# Side-chain swaps in a minibinder against HICA

The target is the HICA protein.

Target sequence: MSEEQDQLYEKLKRNLGNPKFKDVEEALVKHGFRLEQNSGKATHFTISCDVPNFFGPFDNRTIVKHSKNLIPPYGKRALSYIERMRNL

Starting binder sequence: MSLFEEKLEKVLELVKEEPEEIDPEDDDYENKVYYAATKVVKKILPQLSEEEVDQLAEFLILKIQGDMTPEDEEHYEKLLKYLEKVVDNQ

Backbone model:
């Protein structure tokens, strides 16, 4: 159970130089997040979760996807939120 | 015009020109453009930390591709004000 969380976390961390959207999505979902496509702009996805007050008002929750690979900031962003979730 | 604004203008100019050799249909297009942008940012703004380079490069790509939402614009306005202080105070 947490072994799969650890495997997904480590895979994302290992590939932060060229993160894949599928790997980011799988890691986030397994750690209790949702990654939902924006109704107004199809390339934009928003990270959310059910933990009250998890995100601060200035946290950037957006991932922009034009292809299977993402720019590195989005992998780092996802990893940071996963780390925060793991330490609750 | 501040020193940061002059350098940012130069960075924008160079980053718009570099993608011409990158296939726009390549699955890695955005990633390759991102790394090209980070090279330009590091060359023109060498005082920025790795995190600051990453954030500015993300902004540049969104701006050049026309992908900025109003929320993005508000976020990056704050980033640019911060970076101006970093650059102008060194």
């Amino acid at each position: 159970m947490s072994e799969e969380q650890d495997q997904l976390y480590e895979k994302l961390k290992r590939n932060l130089g060229n993160p894949k959207f599928k790997d980011v999505e799988e890691a986030l979902v397994k750690h209790g997040f949702r990654l939902e496509q924006n109704s107004g702009k199809a390339t934009h996805f928003t990270i959310s979760c059910d933990v009250p007050n998890f995100f601060g008002p200035f946290d950037n929750r957006t991932i922009v996807k034009h292809s299977k690979n993402l720019i590195p900031p989005y992998g780092k962003r996802a990893l940071s939120y996963i780390e925060r979730m793991r330490n609750l | 015009m501040s020193l940061f604004e002059e350098k940012l203008e130069k960075v924008l100019e160079l980053v718009k020109e570099e993608p011409e050799e990158i296939d726009p249909e390549d699955d890695d297009y955005e990633n390759k453009v991102y790394y090209a942008a980070t090279k330009v940012v590091k060359k023109i703004l060498p005082q920025l930390s790795e995190e600051e380079v990453d954030q500015l490069a993300e902004f540049l790509i969104l701006k050049i591709q026309g992908d900025m939402t109003p929320e993005d614009e508000e976020h990056y306005e704050k980033l640019l004000k911060y970076l101006e202080k970093v650059v102008d105070n060194q």

All structures and effects on binding described here come from computer prediction, and none from a laboratory measurement.

## Polar contacts from a helix and a loop

How is the binder swap Asn31Gln predicted to change binding to the target?

It boosts predicted binding. In the binder's helix 2, Asn31 makes a hydrogen bond to target Asn18. Glutamine keeps that bond, adds one to the backbone of target Leu70, and rests against target Asn18, Asn69 and Leu70. The same amide on a longer side chain probably reaches both of these target loops more easily. The variant becomes the working design, the basis for the next round.

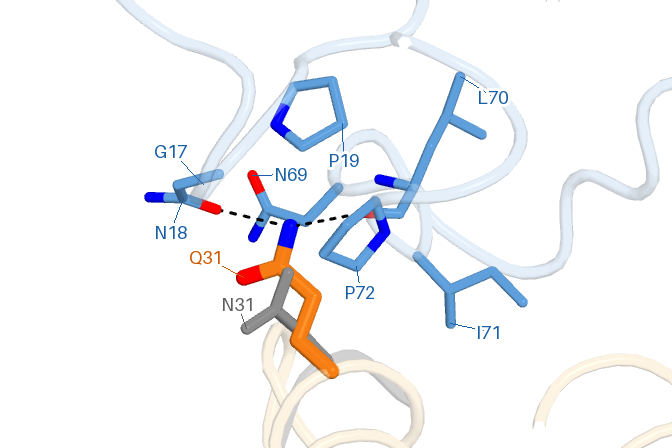
Asn31Gln near target Asn18, Asn69 and Leu70, with the old side chain in gray, the new one in orange and target residues in blue. Throughout, dashed lines are the polar contacts of just the one model drawn; only those that persist from model to model count as bonds in the text.

Is predicted binding lower or higher after Asp67Tyr?

Lower. Binder Asp67, in the loop after helix 3, forms a salt bridge with target Lys41, a backbone hydrogen bond to target His44 and a hydrogen bond to target His66. The tyrosine variant cannot be placed reliably on the target, so its contacts are unknown. Trading a negative charge for a bulky ring plausibly suits this polar site poorly. Asp67 stays.

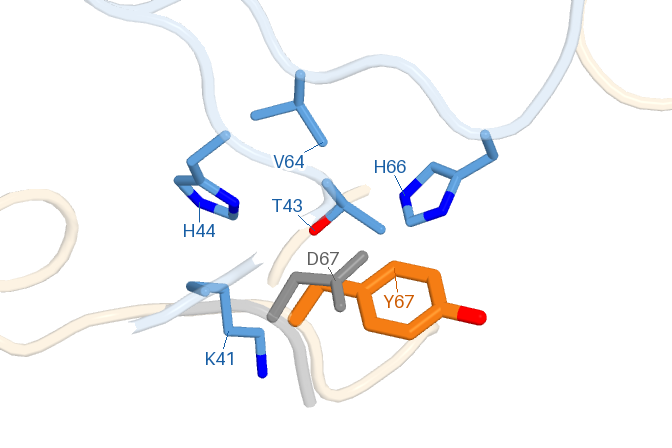
Asp67Tyr beside target Lys41, Thr43, His44, Val64 and His66.

## Helix 3 and the loop beyond it

Going by the prediction, should Leu62Tyr go into affinity maturation?

No; it seems to undermine binding. Leu62, in binder helix 3, makes a hydrophobic contact with Val64 on a target strand. With tyrosine, the modelled complex becomes uncertain. A long, rigid ring may not fit where the branched leucine does, and the working design keeps Leu62.

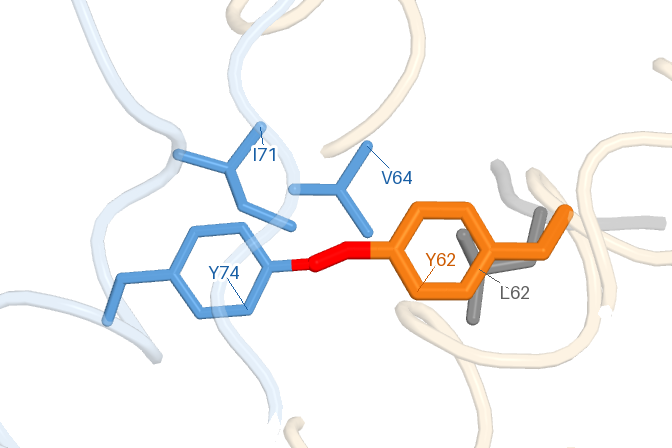
Leu62Tyr with target Val64, Ile71 and Tyr74.

What is Glu58Lys expected to do to binding?

It erodes predicted binding severely. Binder Glu58, also in helix 3, lies against target Ile71 and Tyr74, hydrogen-bonds to that tyrosine and forms a salt bridge with target Arg77. No dependable arrangement emerges for the lysine variant. Reversing the charge likely turns attraction to the arginine into repulsion. The swap is dropped.

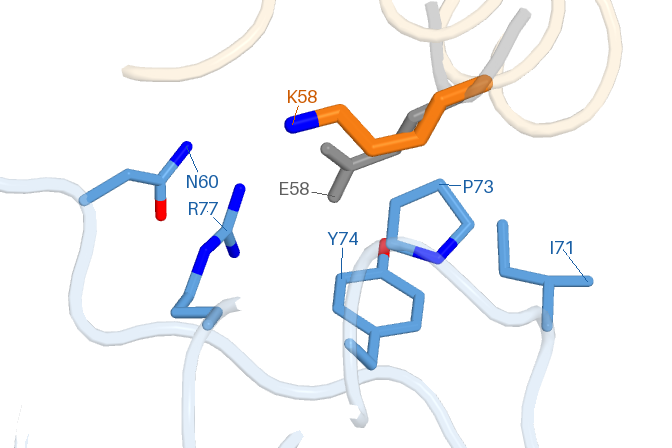
Glu58Lys among target Ile71, Pro73, Tyr74 and Arg77.

Does computed binding fall or rise after Leu62Trp?

It falls. Tryptophan is hydrophobic, like the leucine that meets target Val64, but much larger, and the variant's position on the target is unresolved. Together with the tyrosine result, this suggests that the site has limited room or needs an aliphatic shape. Leucine remains.

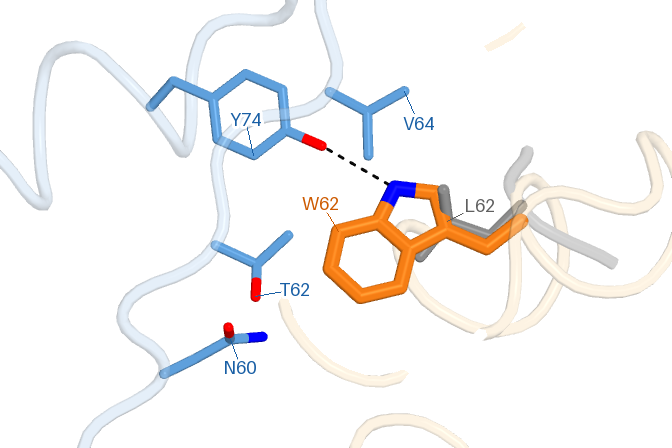
Leu62Trp near target Thr62, Val64 and Tyr74.

Do the predictions support taking Asp67Glu into affinity maturation?

Yes; it seems to boost binding. Glutamate preserves the salt bridge with target Lys41 and the backbone hydrogen bond to target His44. It gains a hydrogen bond to target Thr43 and leans on target His66, where aspartate made a hydrogen bond. Keeping the charge while extending its reach appears to suit this site.

Other contacts shift too. Binder Glu58 now touches target Pro73 and binder Thr69 touches target Lys41, while binder Asp27 loses its backbone hydrogen bonds to the target and binder Gln31 stops resting on target Leu70. The working design now carries Asn31Gln + Asp67Glu.

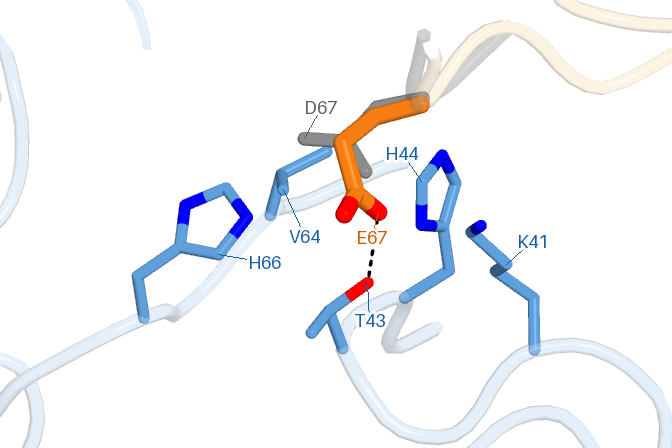
Asp67Glu beside target Lys41, Thr43, His44 and His66.

With binder Glu67 in place, how does Glu58Lys change predicted binding?

It again erodes it sharply. In this design, binder Glu58 lies against target Pro73 and Tyr74, still with its hydrogen bond to the tyrosine and its salt bridge to target Arg77. The lysine variant has no trustworthy placement. The improved loop evidently cannot make up for a positive charge here, and Glu58 stays.

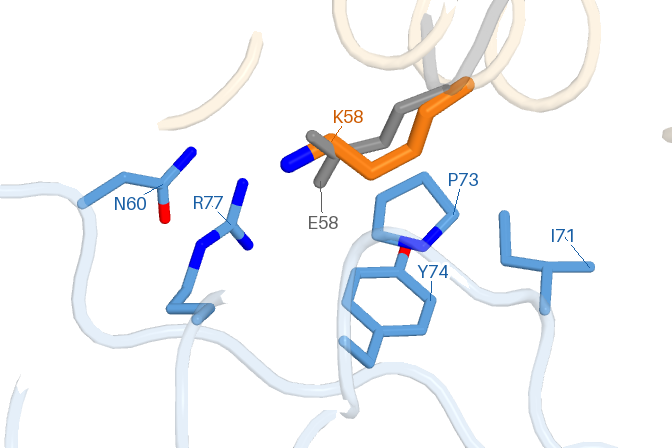
Glu58Lys laid onto the earlier design's pose, with target Pro73, Tyr74 and Arg77.

## Packing and charge along the binder's helices

Is modelled binding weaker or stronger after Tyr34Glu?

Much weaker. Tyr34, in binder helix 2, covers target Ile71, Pro72 and Pro73, a nonpolar patch where a target loop enters a helix. Aromatic rings pair well with proline rings, whereas a carboxylate is costly to remove from water. That mismatch is a likely cause, though the variant's own contacts cannot be established. Tyr34 is retained.

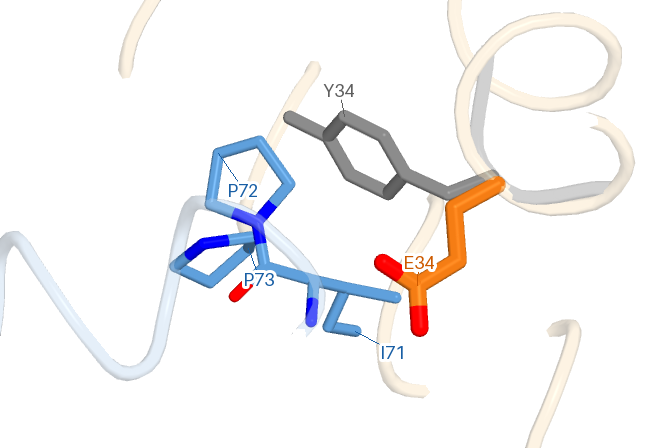
Tyr34Glu laid onto the earlier design's pose, with target Ile71, Pro72 and Pro73.

On the computed evidence, does Leu62Lys belong in affinity maturation?

No; it seems to undermine binding badly. Lysine brings a charge to the spot where leucine meets target Val64, and the prediction settles on no clear complex. The setback exceeds those with the aromatic rings, suggesting that charge is even less welcome here than bulk. The working design is unchanged.

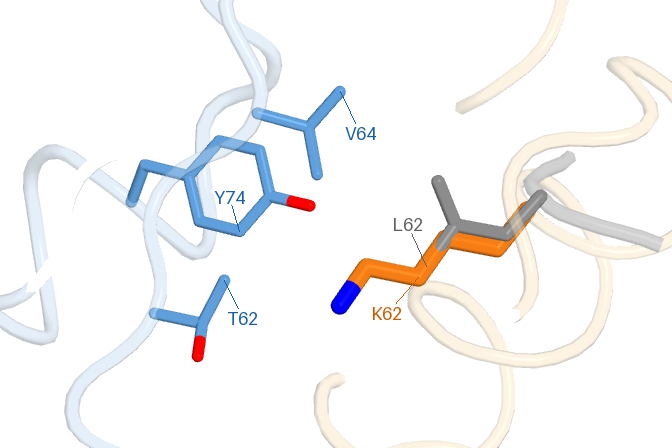
Leu62Lys near target Thr62, Val64 and Tyr74.

Briefly, what is the predicted effect of His75Tyr on binding?

It erodes binding greatly. His75, in binder helix 4, sits against Asn60 in a target loop, and tyrosine does the same. Elsewhere, binder Glu30 stops resting on target His66, but binder Asp27, Glu58 and Gly66 gain contacts with target Asn69, Ile71 and Lys41, respectively. These changes do not explain so large a drop. His75 is kept.

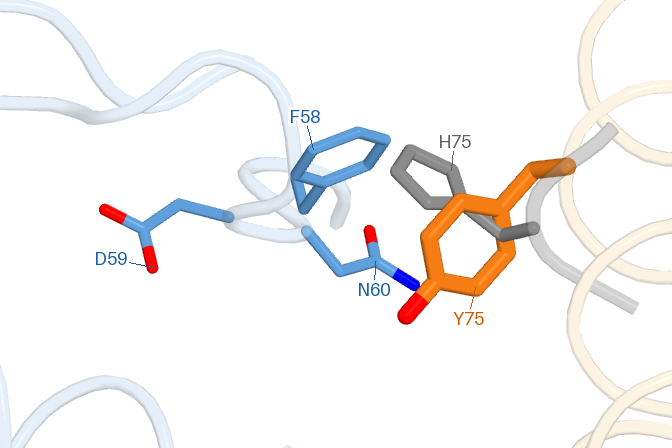
His75Tyr beside target Phe58, Asp59 and Asn60.

Is binding expected to be lower or higher after Glu58Asp?

Far lower. Aspartate keeps the negative charge but is one carbon shorter, and the variant finds no convincing position on the target. It may be unable to reach target Tyr74 and Arg77 as glutamate does. Charge alone appears insufficient, so Glu58 remains.

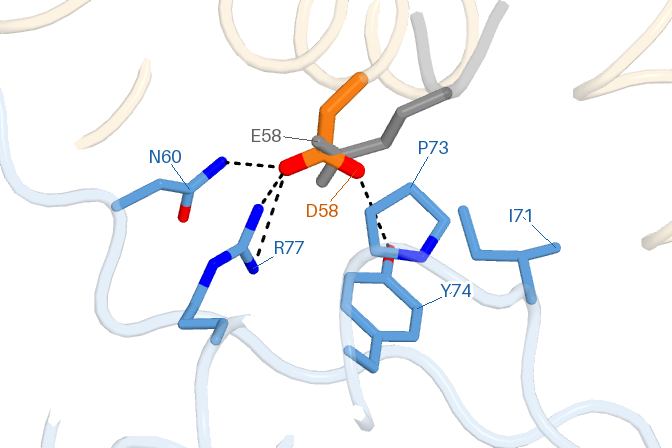
Glu58Asp with target Ile71, Pro73, Tyr74 and Arg77.

## The binder's loop and the contacts around target Tyr74

Should Gly66Arg be carried into affinity maturation, judging by the prediction?

No; it seems to weaken binding. Binder Gly66, in the loop after helix 3, only grazes target Lys41, and arginine gets no better purchase. Binder Asp27 gains a backbone hydrogen bond to target Asn69 and binder Glu58 touches target Ile71, so the contacts do not account for the loss. The loop may need glycine's flexibility, or a positive charge may be unwelcome near the lysine. Glycine stays.

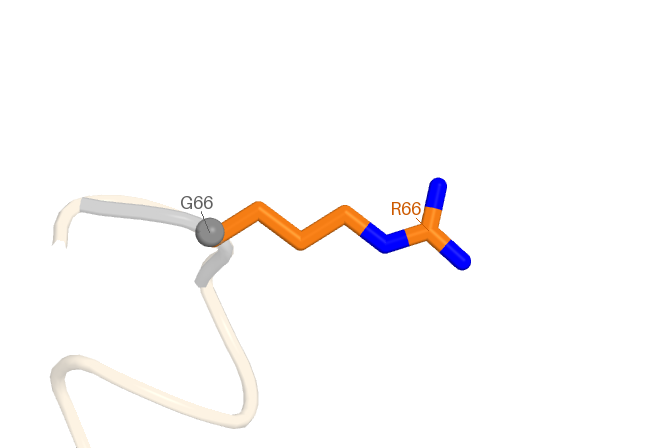
Gly66Arg, with no target residue close enough to be drawn.

How does Tyr34Lys alter modelled binding?

It erodes it heavily. Lysine replaces the ring that covers target Ile71, Pro72 and Pro73, and where the variant sits is uncertain. Since either charge at this position brings a large predicted loss, the likely need is for a broad nonpolar surface. The working design keeps its tyrosine.

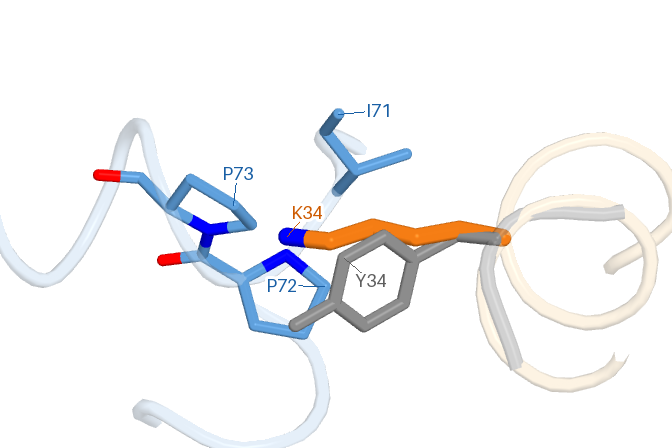
Tyr34Lys laid onto the earlier design's pose, with target Ile71, Pro72 and Pro73.

Does predicted binding go down or up after Glu58Gln?

Down, by a wide margin. Glutamine has glutamate's length without its charge. It makes a hydrogen bond to target Arg77, but the salt bridge is gone, as are the hydrogen bond to target Tyr74 and the packing against target Pro73 and Tyr74. Read alongside the aspartate and lysine results, this implies that both reach and negative charge matter. Glu58 stays.

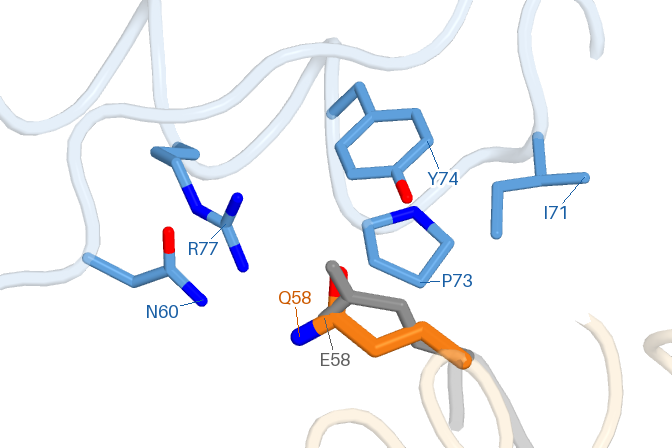
Glu58Gln among target Ile71, Pro73, Tyr74 and Arg77.

Do the predictions make Thr69Ser a candidate for affinity maturation?

No; it seems to undermine binding. Thr69, in the same binder loop as Glu67, nestles against target Lys41 and His44, while serine hardly reaches them. Threonine's methyl group probably supplies that fit.

The effect may also be indirect. Binder Gln31 loses its hydrogen bond to the backbone of target Leu70 and binder Glu30 its packing on target His66, although binder Asp27, Glu58 and Gln65 gain contacts. The swap is set aside.

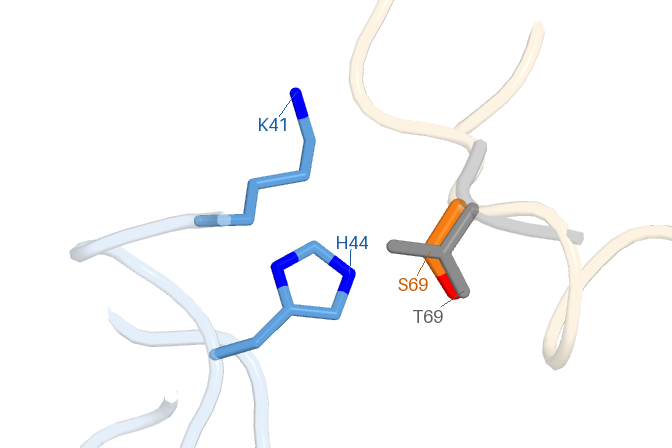
Thr69Ser beside target Lys41 and His44.

## Helix 4

In short, how should Asp72Leu affect binding, according to the prediction?

It boosts it. Asp72, in binder helix 4, hydrogen-bonds to target His44. Leucine gives up that bond and settles against Thr62 on a target strand. Binder Glu67 gains a hydrogen bond to target His44, and binder Glu58 and Gln65 gain packing on target Ile71 and His66, respectively, while binder Thr69 no longer rests on target His44.

The gain may come from adding nonpolar contact while the histidine finds another partner. The working design becomes Asn31Gln + Asp67Glu + Asp72Leu.

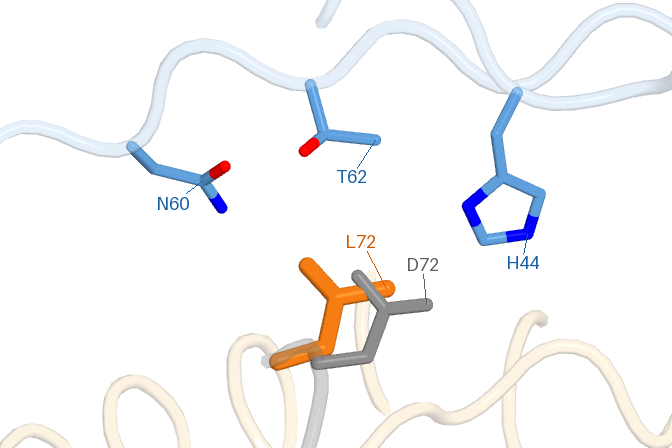
Asp72Leu near target His44, Asn60 and Thr62.

Is computed binding lower or higher after His75Lys?

Much lower. In the working design, binder His75 now lies against both Phe58 and Asn60 of the target. Lysine keeps the asparagine contact and adds a hydrogen bond to the backbone of target Pro57, but loses the phenylalanine. Binder Leu72 also parts from target Thr62. The new bond apparently cannot repay the lost packing, and histidine remains.

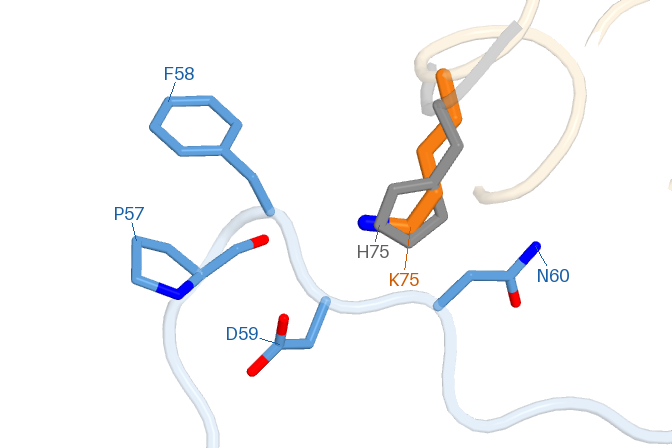
His75Lys with target Pro57, Phe58, Asp59 and Asn60.

With binder Leu72 present, do the predictions recommend His75Tyr for affinity maturation?

No; it seems to undermine binding, though less than before. Tyrosine touches target Phe58 and Asn60 just as histidine does. Farther away, binder Glu30 loses its packing on target His66, and binder Tyr35 loses its hydrogen bond to the backbone of target Gly17. The larger ring may nudge the whole binder, but the local contacts offer no explanation. His75 stays.

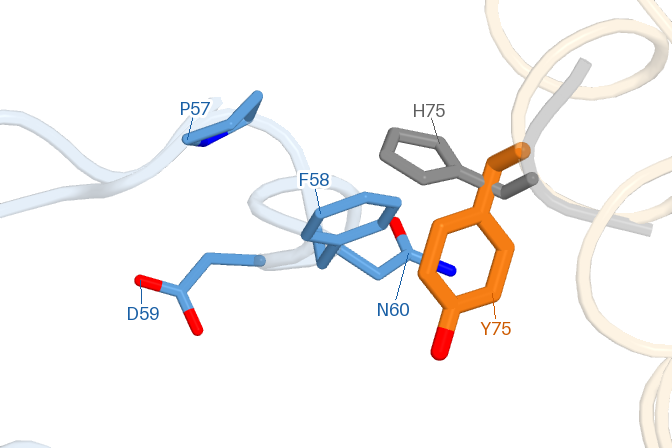
His75Tyr with target Pro57, Phe58, Asp59 and Asn60.

## The resulting complex

The best design overall is Asn31Gln + Asp67Glu + Asp72Leu. It is predicted to bind far better than the starting binder, and its interface is modelled with confidence.

Final binder sequence: MSLFEEKLEKVLELVKEEPEEIDPEDDDYEQKVYYAATKVVKKILPQLSEEEVDQLAEFLILKIQGEMTPELEEHYEKLLKYLEKVVDNQ

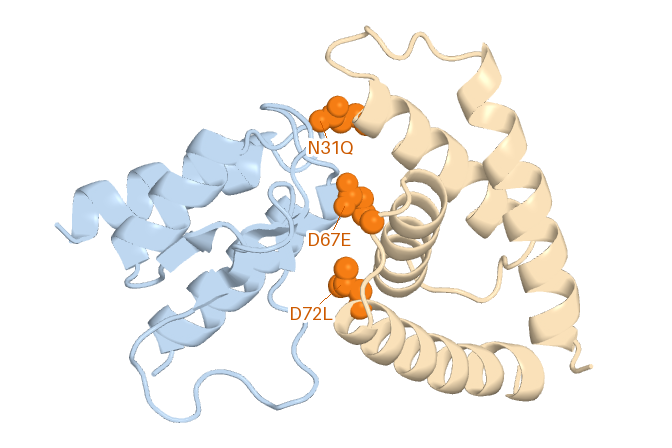
The whole final complex, with the target in pale blue, the binder in pale orange and the side chains that differ from the start as orange spheres.

## What HICA wants from a binder

The predictions favor keeping a core of binder Tyr34, Glu58 and Leu62. Position 34 suits an aromatic ring over target Ile71, Pro72 and Pro73. Position 58 calls for glutamate's length and charge to engage target Tyr74 and Arg77. Position 62 prefers a medium-sized aliphatic side chain against target Val64.

Around that core, they favor glutamine at binder position 31 to span target Asn18 and Leu70, glutamate at 67 for target Lys41, Thr43, His44 and His66, and leucine at 72 against target Thr62. Binder His75, lying on target Phe58 and Asn60, outperforms the replacements tried, as do binder Gly66 and Thr69. Binder Glu30, Tyr35, Asp54, Gln65 and Lys78 also contact the target, but no swap tests their importance.

The predictions disfavor either charge at binder position 34, lysine or large rings at 62, any shortening, neutralizing or charge reversal of Glu58, and tyrosine at 67. They also weigh against arginine at 66, serine at 69, and lysine or tyrosine at 75.